The target is large ribosomal subunit protein uL30 from Anaeromyxobacter.

Target sequence: MAAIQVKLVRGLAGCPAAHRTIVAGLGLKKRDSTKILPDTPQTMGMIAKVSYLVEWERVDQPAPEGRKARKAKAAARQG

Starting nanobody, numbered sequentially along its chain: EVQLLESGGGEVQPGGSLRLSCAASGFTFSIYNMSWYRQAPGKQREWVSTINWRGAALYAESVKGRFTISRDNAKNTLYLQMSSLRAEDTAVYYCATVLPEERGGIIRPKEYWGQGTLVTVKP

A model of the two together, with the target as the first chain:
């Protein structure tokens, strides 16, 4: 289960609003914030759009689950 | 002056392979991320792949498993190895980077693009 660790390495002052929105969508709030995200096409596309602001590395750790993923996983166990 | 110069495009049969190169100059290549984009006739430009300075790669779903991005920091060169090519891969391929530019104490992104190299996958 591959994941991507992403770190915000530049400040957001002067950045386009769309790029600030993408950074927020990645869960990165301030410089040096780090998140472990799923290795999905959506995550990769988001990182690519703001790649000048972040560093990333592929890691072995499982990605943290969101509420929607948790609900889907629980439903699958019952079915 | 930042310059990006693509090469390696051409005509191939479906299922074929090509390797694109992008020679970079005018900036410190080894510390910045590099990307490939493509634009088919009549379509919007599409992101293909990005590689960071340490070599960690990202791919669009449409090319994942078929294309491999790489870099040679000693030669200031970005590569795209394309395999299992399909007709929908026909496009002009662009090398690109985004560099921070300081103006008045504010850092803003500045996009730099090559002129592109044409890849044609024959039917």
């Amino acid at each position: 289960m591959a994941a991507i660790q992403v770190k915000l390495v530049r400040g957001l002052a002067g950045c386009p609003a769309a790029h600030r929105t993408i950074v927020a969508g990645l869960g990165l709030k301030k410089r040096d914030s780090t998140k472990i995200l799923p290795d999905t096409p959506q995550t990769m596309g988001m990182i690519a759009k703001v790649s000048y602001l972040v560093e990333w590395e592929r890691v072995d750790q499982p990605a943290p689950e969101g509420r929607k993923a948790r609900k889907a996983k629980a439903a699958a166990r019952q079915g | 002056e930042v310059q990006l110069l693509e090469s390696g495009g051409g005509e191939v049969q479906p299922g074929g392979s090509l390797r694109l190169s992008c020679a970079a100059s005018g900036f410190t290549f080894s510390i910045y991320n590099m990307s490939w984009y493509r634009q088919a006739p009549g379509k919007q430009r599409e992101w293909v792949s990005t590689i960071n300075w340490r070599g960690a790669a990202l791919y669009a779903e449409s090319v994942k498993g078929r294309f491999t991005i790489s870099r040679d920091n000693a030669k200031n060169t970005l590569y795209l190895q394309m395999s299992s090519l399909r007709a929908e891969d026909t496009a002009v391929y662009y090398c690109a980077t985004v560099l921070p530019e300081e103006r008045g104490g504010i850092i803003r992104p500045k996009e730099y693009w090559g002129q592109g190299t044409l890849v044609t996958v024959k039917p």

Every structure and binding effect described here is computed rather than measured.

Does P109L affect how the binder binds the target?

Prediction: It seems to, and binding weakens greatly. In the starting design, which serves as the first parent, Pro109 of CDR3 rests against the target's Pro16 and Tyr52. With leucine there, the binder cannot be placed reliably on the target. The compact proline ring may both fit this spot and hold the loop in shape, which a longer, more flexible side chain would do less well. Pro109 stays.

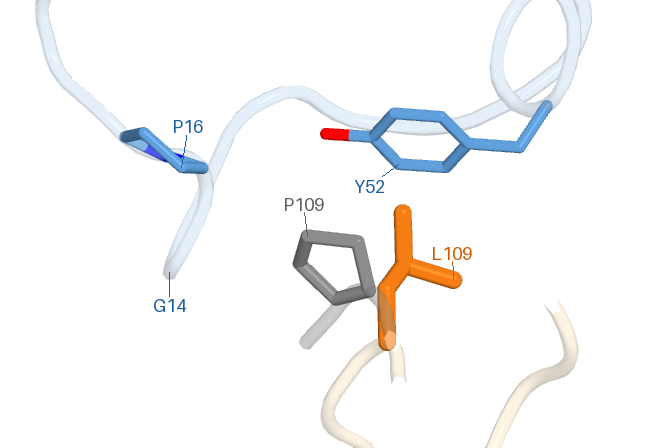
P109L is laid onto the parent's pose, with the old side chain in gray, the new one in orange and the target's Gly14, Pro16 and Tyr52 in blue. Only one of the repeated predictions is pictured each time, with dashes for its possible hydrogen bonds; only those that persist from model to model count as bonds in the text.

What is the call on W53R: keep, cut, or indifferent?

Prediction: Keep; binding improves. Trp53 in CDR2 lies against Glu55, on a strand of the target, and forms a hydrogen bond with it. Arginine makes a salt bridge to the same residue, and a positive charge probably suits this acidic partner better than a large neutral ring does. The design carrying W53R becomes the parent.

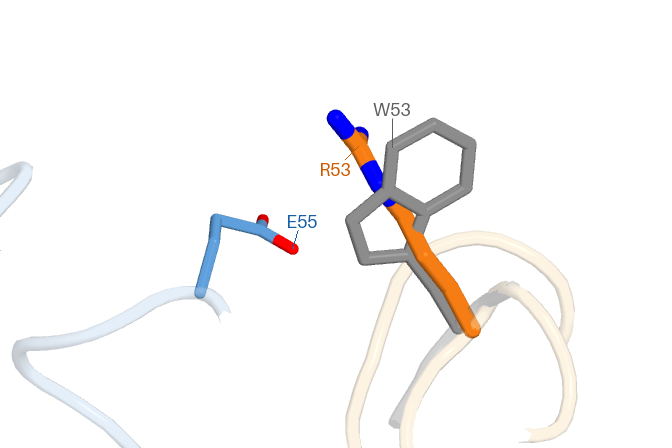
W53R is shown beside the target's Glu55.

Is N52V+P100Y affinity-enhancing, affinity-reducing, or affinity-neutral?

Prediction: Strongly affinity-reducing. In the parent, Asn52 of CDR2 touches the target's Trp56 and hydrogen-bonds to its backbone, while Pro100 of CDR3 meets the target's Arg10. The double mutant has no dependable bound structure. Valine's side chain cannot make that hydrogen bond, and tyrosine adds considerable bulk, so either mutation or both could be responsible. Neither is kept.

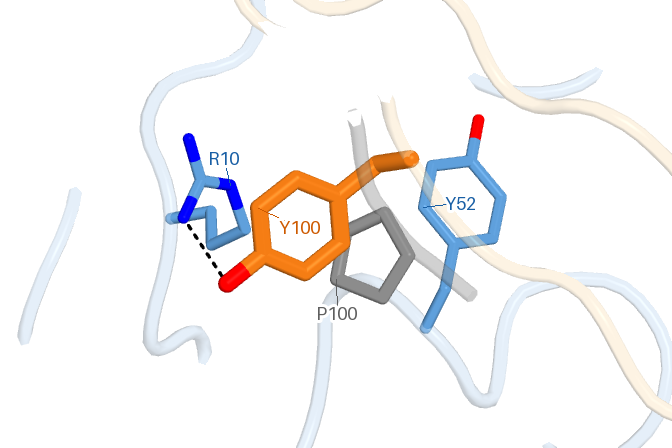
P100Y is shown with the target's Arg10 and Tyr52.

What consequence does P100E have for binding?

Prediction: Essentially none; binding is about the same. Glutamate preserves the contact that the binder's Pro100 makes with the target's Arg10 and adds a salt bridge to it. The new charge pair may only just repay the cost of shedding water and losing proline's stiffness. The parent is unchanged.

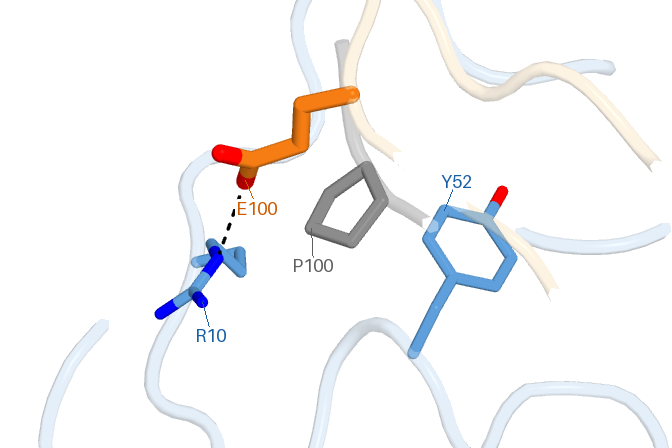
P100E is shown near the target's Arg10 and Tyr52.

In short, what is the expected effect of A56L on binding?

Prediction: It is expected to diminish binding sharply. The binder's Ala56, in CDR2, sits against the target's Trp56 and hydrogen-bonds to it through its own backbone. With leucine, no trustworthy binding arrangement emerges. A backbone hydrogen bond needs a close approach, and leucine may reach too far to allow one. Alanine is retained.

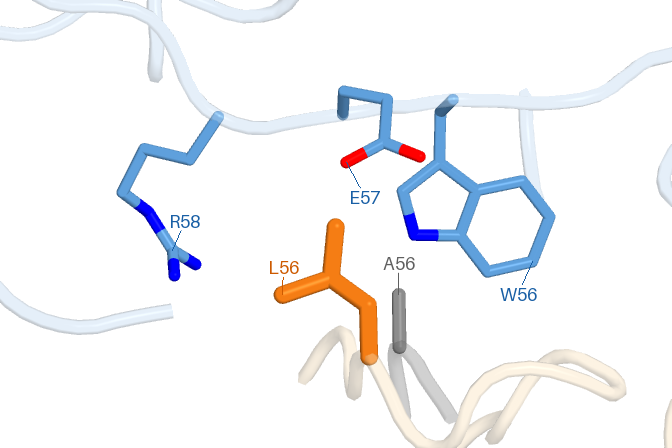
A56L is shown alongside the target's Trp56, Glu57 and Arg58.

Does I106D affect how the binder binds?

Prediction: It doesn't appear to. Ile106 in CDR3 leans on Gly14 in a loop of the target, whereas aspartate only grazes it. Trading a hydrophobic side chain for a charged one at so little cost suggests that this contact contributes little. The parent keeps Ile106.

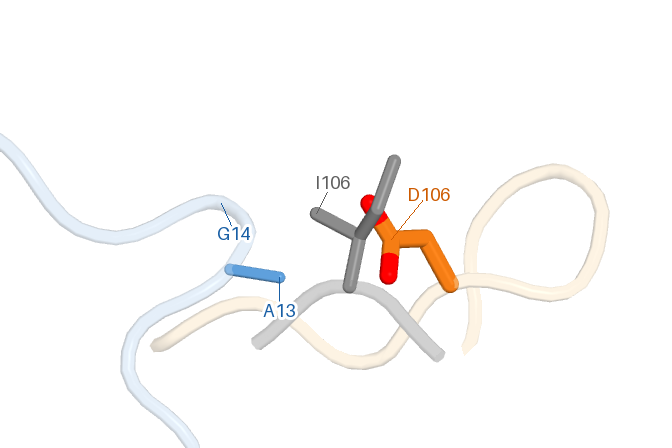
I106D is shown next to the target's Ala13 and Gly14.

Keep, cut, or indifferent: what is the call on L58D?

Prediction: Cut; binding becomes far worse. Leu58 in CDR2 nestles among the target's helix residues Met44, Ile47 and Ala48 and its strand residue Trp56. The aspartate design finds no convincing position on the target. This patch is hydrophobic, and a short, charged side chain would probably give up its water there with nothing to compensate. Leu58 stays.

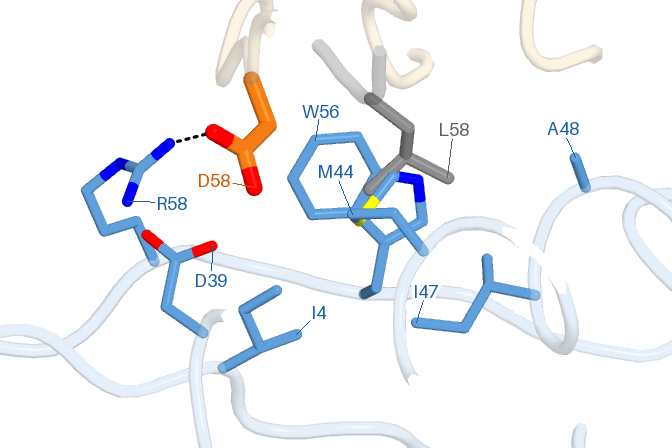
L58D is shown among target residues including Met44, Ile47, Ala48 and Trp56.

How should L58E+I107F be categorised: affinity-enhancing, affinity-reducing, or affinity-neutral?

Prediction: Affinity-reducing, by a wide margin. The parent's Leu58 occupies the hydrophobic patch, while Ile107 in CDR3 contacts the target's Arg10 and Tyr52 and shares a backbone-to-backbone hydrogen bond with its Ala13. The mutant complex is too uncertain for its contacts to be read. Glutamate plausibly has the same difficulty as aspartate at position 58, but the effect of phenylalanine cannot be separated from it. Both mutations are dropped.

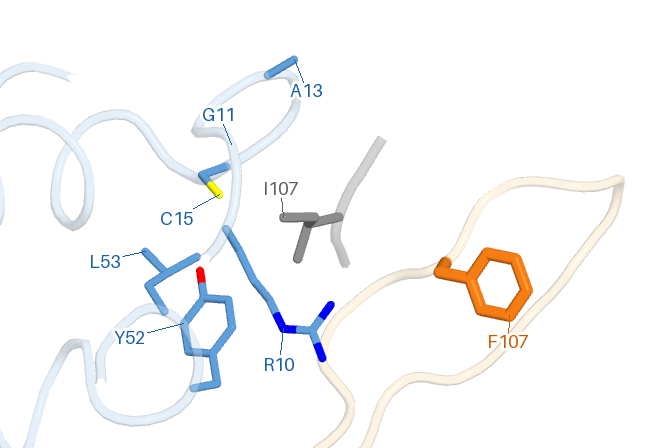
I107F is laid onto the parent's pose, near target residues including Arg10, Ala13, Cys15 and Tyr52.

What consequence does T50A have for binding to the target?

Prediction: Binding becomes much weaker. Thr50 in CDR2 touches the target's Trp56, and alanine still does. Elsewhere, the binder's framework residues Trp47 and Lys64 lose their respective contacts with the target's Gly45 and Met44, while the binder's Asn33 gains a hydrogen bond to the backbone of the target's Val54. The smaller side chain may let the binder settle differently, at the expense of its fit against the helix. Thr50 is retained.

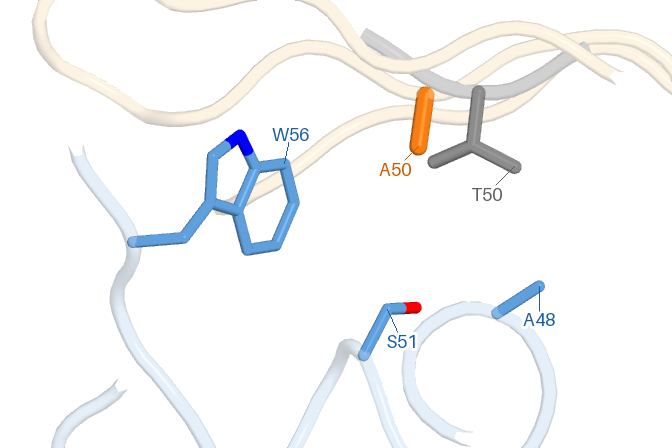
T50A is shown with the target's Ala48, Ser51 and Trp56.

Briefly, what effect is N33A expected to have?

Prediction: It is expected to enhance binding. Asn33 in CDR1 hydrogen-bonds to the backbone of the target's Ser51 and lies against its Trp56, while alanine scarcely reaches either. These thinner contacts do not explain the gain, though asparagine may cost more to bury here than its hydrogen bond returns. N33A joins W53R in the parent.

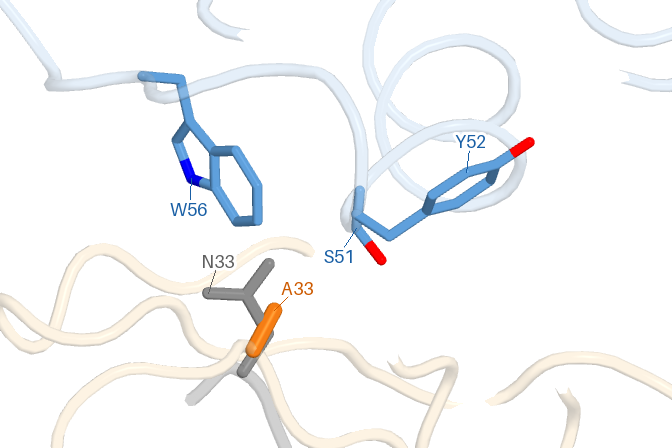
N33A is shown facing the target's Ser51, Tyr52 and Trp56.

Does R53Y+L58I change how the binder binds the target?

Prediction: It seems to, and binding weakens greatly. In this parent, Arg53 only brushes the target's Glu55, whereas tyrosine rests against it and forms a hydrogen bond. Ile58 keeps leucine's contacts with the target's Met44, Ile47 and Trp56 and adds Ala48, but the binder's Trp47 loses touch with the target's Gly45. The contacts hardly account for so large a drop. Loss of the positive charge, the different branching of isoleucine, or both may matter, and neither mutation is carried forward.

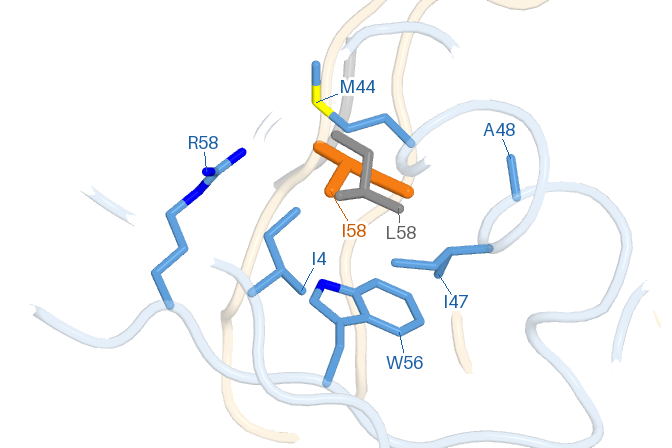
L58I is shown among target residues including Met44, Ile47, Ala48 and Trp56.

What is the call on A56V: keep, cut, or indifferent?

Prediction: Indifferent; binding is about level. Like the parent's Ala56, valine makes the backbone hydrogen bond to the target's Trp56 and touches both Trp56 and Glu57. It also reaches the target's Arg58, to no evident benefit. Together with A56L on an earlier parent, this suggests room for a modest side chain but not for a longer one. Ala56 stays.

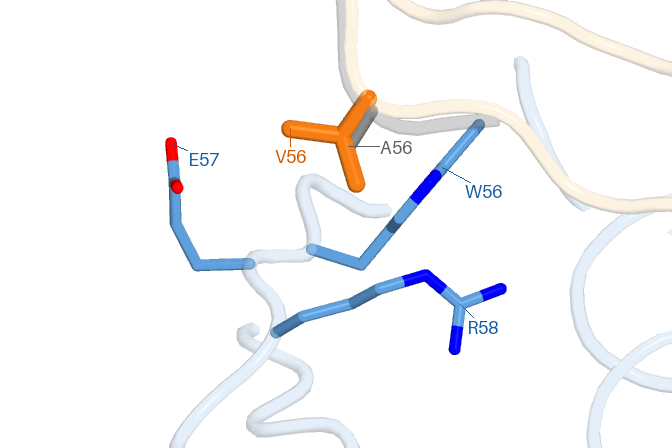
A56V is shown alongside the target's Trp56, Glu57 and Arg58.

Is N52M affinity-enhancing, affinity-reducing, or affinity-neutral?

Prediction: Strongly affinity-reducing. The binder's Asn52 lies against the target's Trp56 and hydrogen-bonds to its backbone, and with methionine the complex can no longer be modelled with confidence. Here position 52 changes alone, which supports the idea that a short polar side chain is needed to meet the target's strand. The same need could explain N52V+P100Y. The parent keeps Asn52.

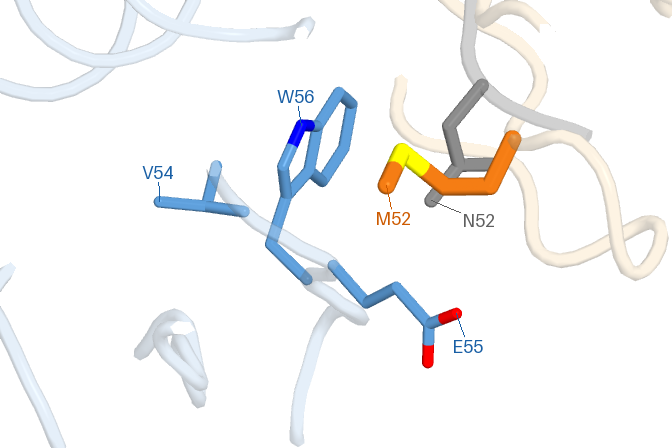
N52M is shown beside the target's Val54, Glu55 and Trp56.

What consequence does L58D have now that the parent carries N33A?

Prediction: Binding again becomes much weaker. The parent's Leu58 sits against the target's Met44, Ile47 and Trp56, and aspartate once more leaves the binder without a reliable placement. The same result in both backgrounds strengthens the inference that this patch tolerates a negative charge poorly. Leu58 remains.

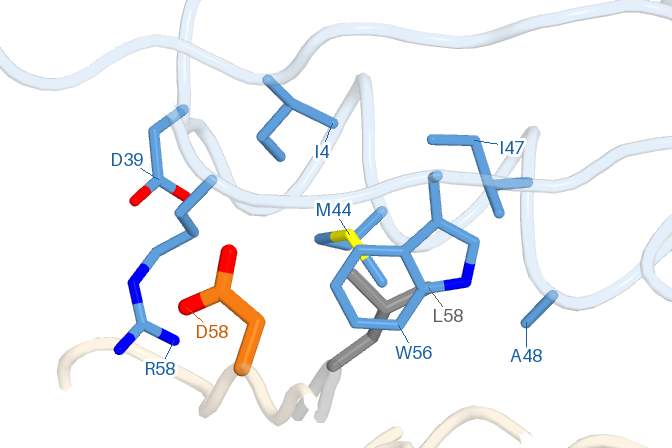
L58D is shown with target residues including Ile4, Met44, Ile47 and Trp56.

What is the expected effect of A33P+V98T?

Prediction: It is expected to enhance binding. In CDR1, Ala33 only skims the target's Ser51 and Trp56, whereas proline settles against Ser51. In CDR3, threonine keeps the contact that the similarly shaped Val98 makes with the target's Tyr52. Proline may fill a small gap or steady its loop, and threonine may suit a partly exposed site, but neither is tried alone, so the gain belongs to the pair. Both enter the parent.

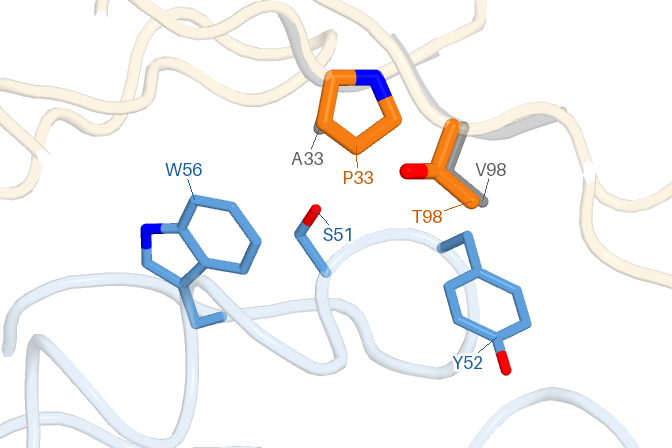
A33P+V98T is shown with the target's Ser51, Tyr52 and Trp56.

Does P100V affect how the binder binds the target?

Prediction: It seems to, and binding improves. Valine touches the target's Arg10 and Tyr52, just as Pro100 does in this parent, so the differences lie elsewhere. The binder's Arg53 regains its salt bridge with the target's Glu55, Ile107 exchanges contact with the target's Arg10 for Gly14, and Pro109 loses the target's Pro16. Valine may let CDR3 resettle while keeping a compact nonpolar group in place, something glutamate did not offer on an earlier parent. P100V is kept.

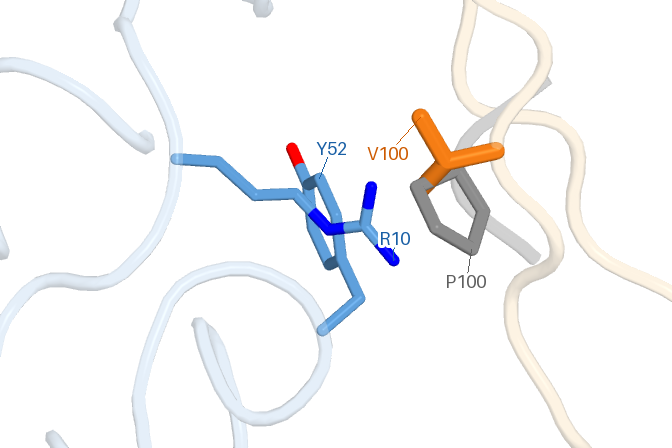
P100V is shown near the target's Arg10 and Tyr52.

Which design ranks highest overall?

Prediction: The one that differs from the start by N33P+W53R+V98T+P100V. It is expected to bind far better than the starting design, and its interface is modelled with confidence.

Its sequence: EVQLLESGGGEVQPGGSLRLSCAASGFTFSIYPMSWYRQAPGKQREWVSTINRRGAALYAESVKGRFTISRDNAKNTLYLQMSSLRAEDTAVYYCATTLVEERGGIIRPKEYWGQGTLVTVKP

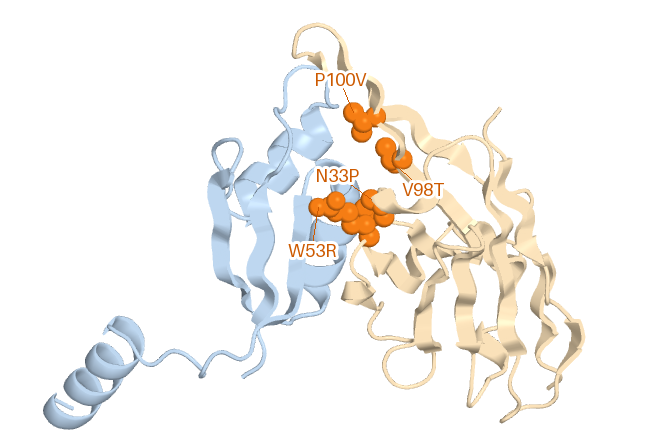
The whole final complex is shown with the target in pale blue, the binder in pale orange and the side chains that differ from the start as orange spheres.

What does this target want from a binder?

The predictions favor a CDR2 that fits closely along the target's strand from Glu55 to Arg58, centred on Trp56. On the binder, that means threonine at 50, asparagine at 52 for its hydrogen bond to the target's backbone, and arginine at 53 opposite Glu55. Position 56 is best kept small, as alanine or valine, where its backbone and that of Ala57 hydrogen-bond to the strand. Leucine at 58 covers the target's hydrophobic patch of Met44, Ile47 and Trp56, with the framework's Trp47 against the adjoining helix.

Around that core, the predictions favor alanine over asparagine at binder position 33, and proline there is better still when paired with Thr98. In CDR3 they favor valine at 100 and proline at 109, which join Thr98 around the target's Tyr52, while position 106 tolerates aspartate.

The changes to avoid are a negative charge at 58, a hydrophobic replacement for Asn52, alanine at 50, and leucine at 56 or 109. Extra contacts alone are a poor guide: a new salt bridge at 100 leaves predicted binding level, while giving up a hydrogen bond at 33 improves it.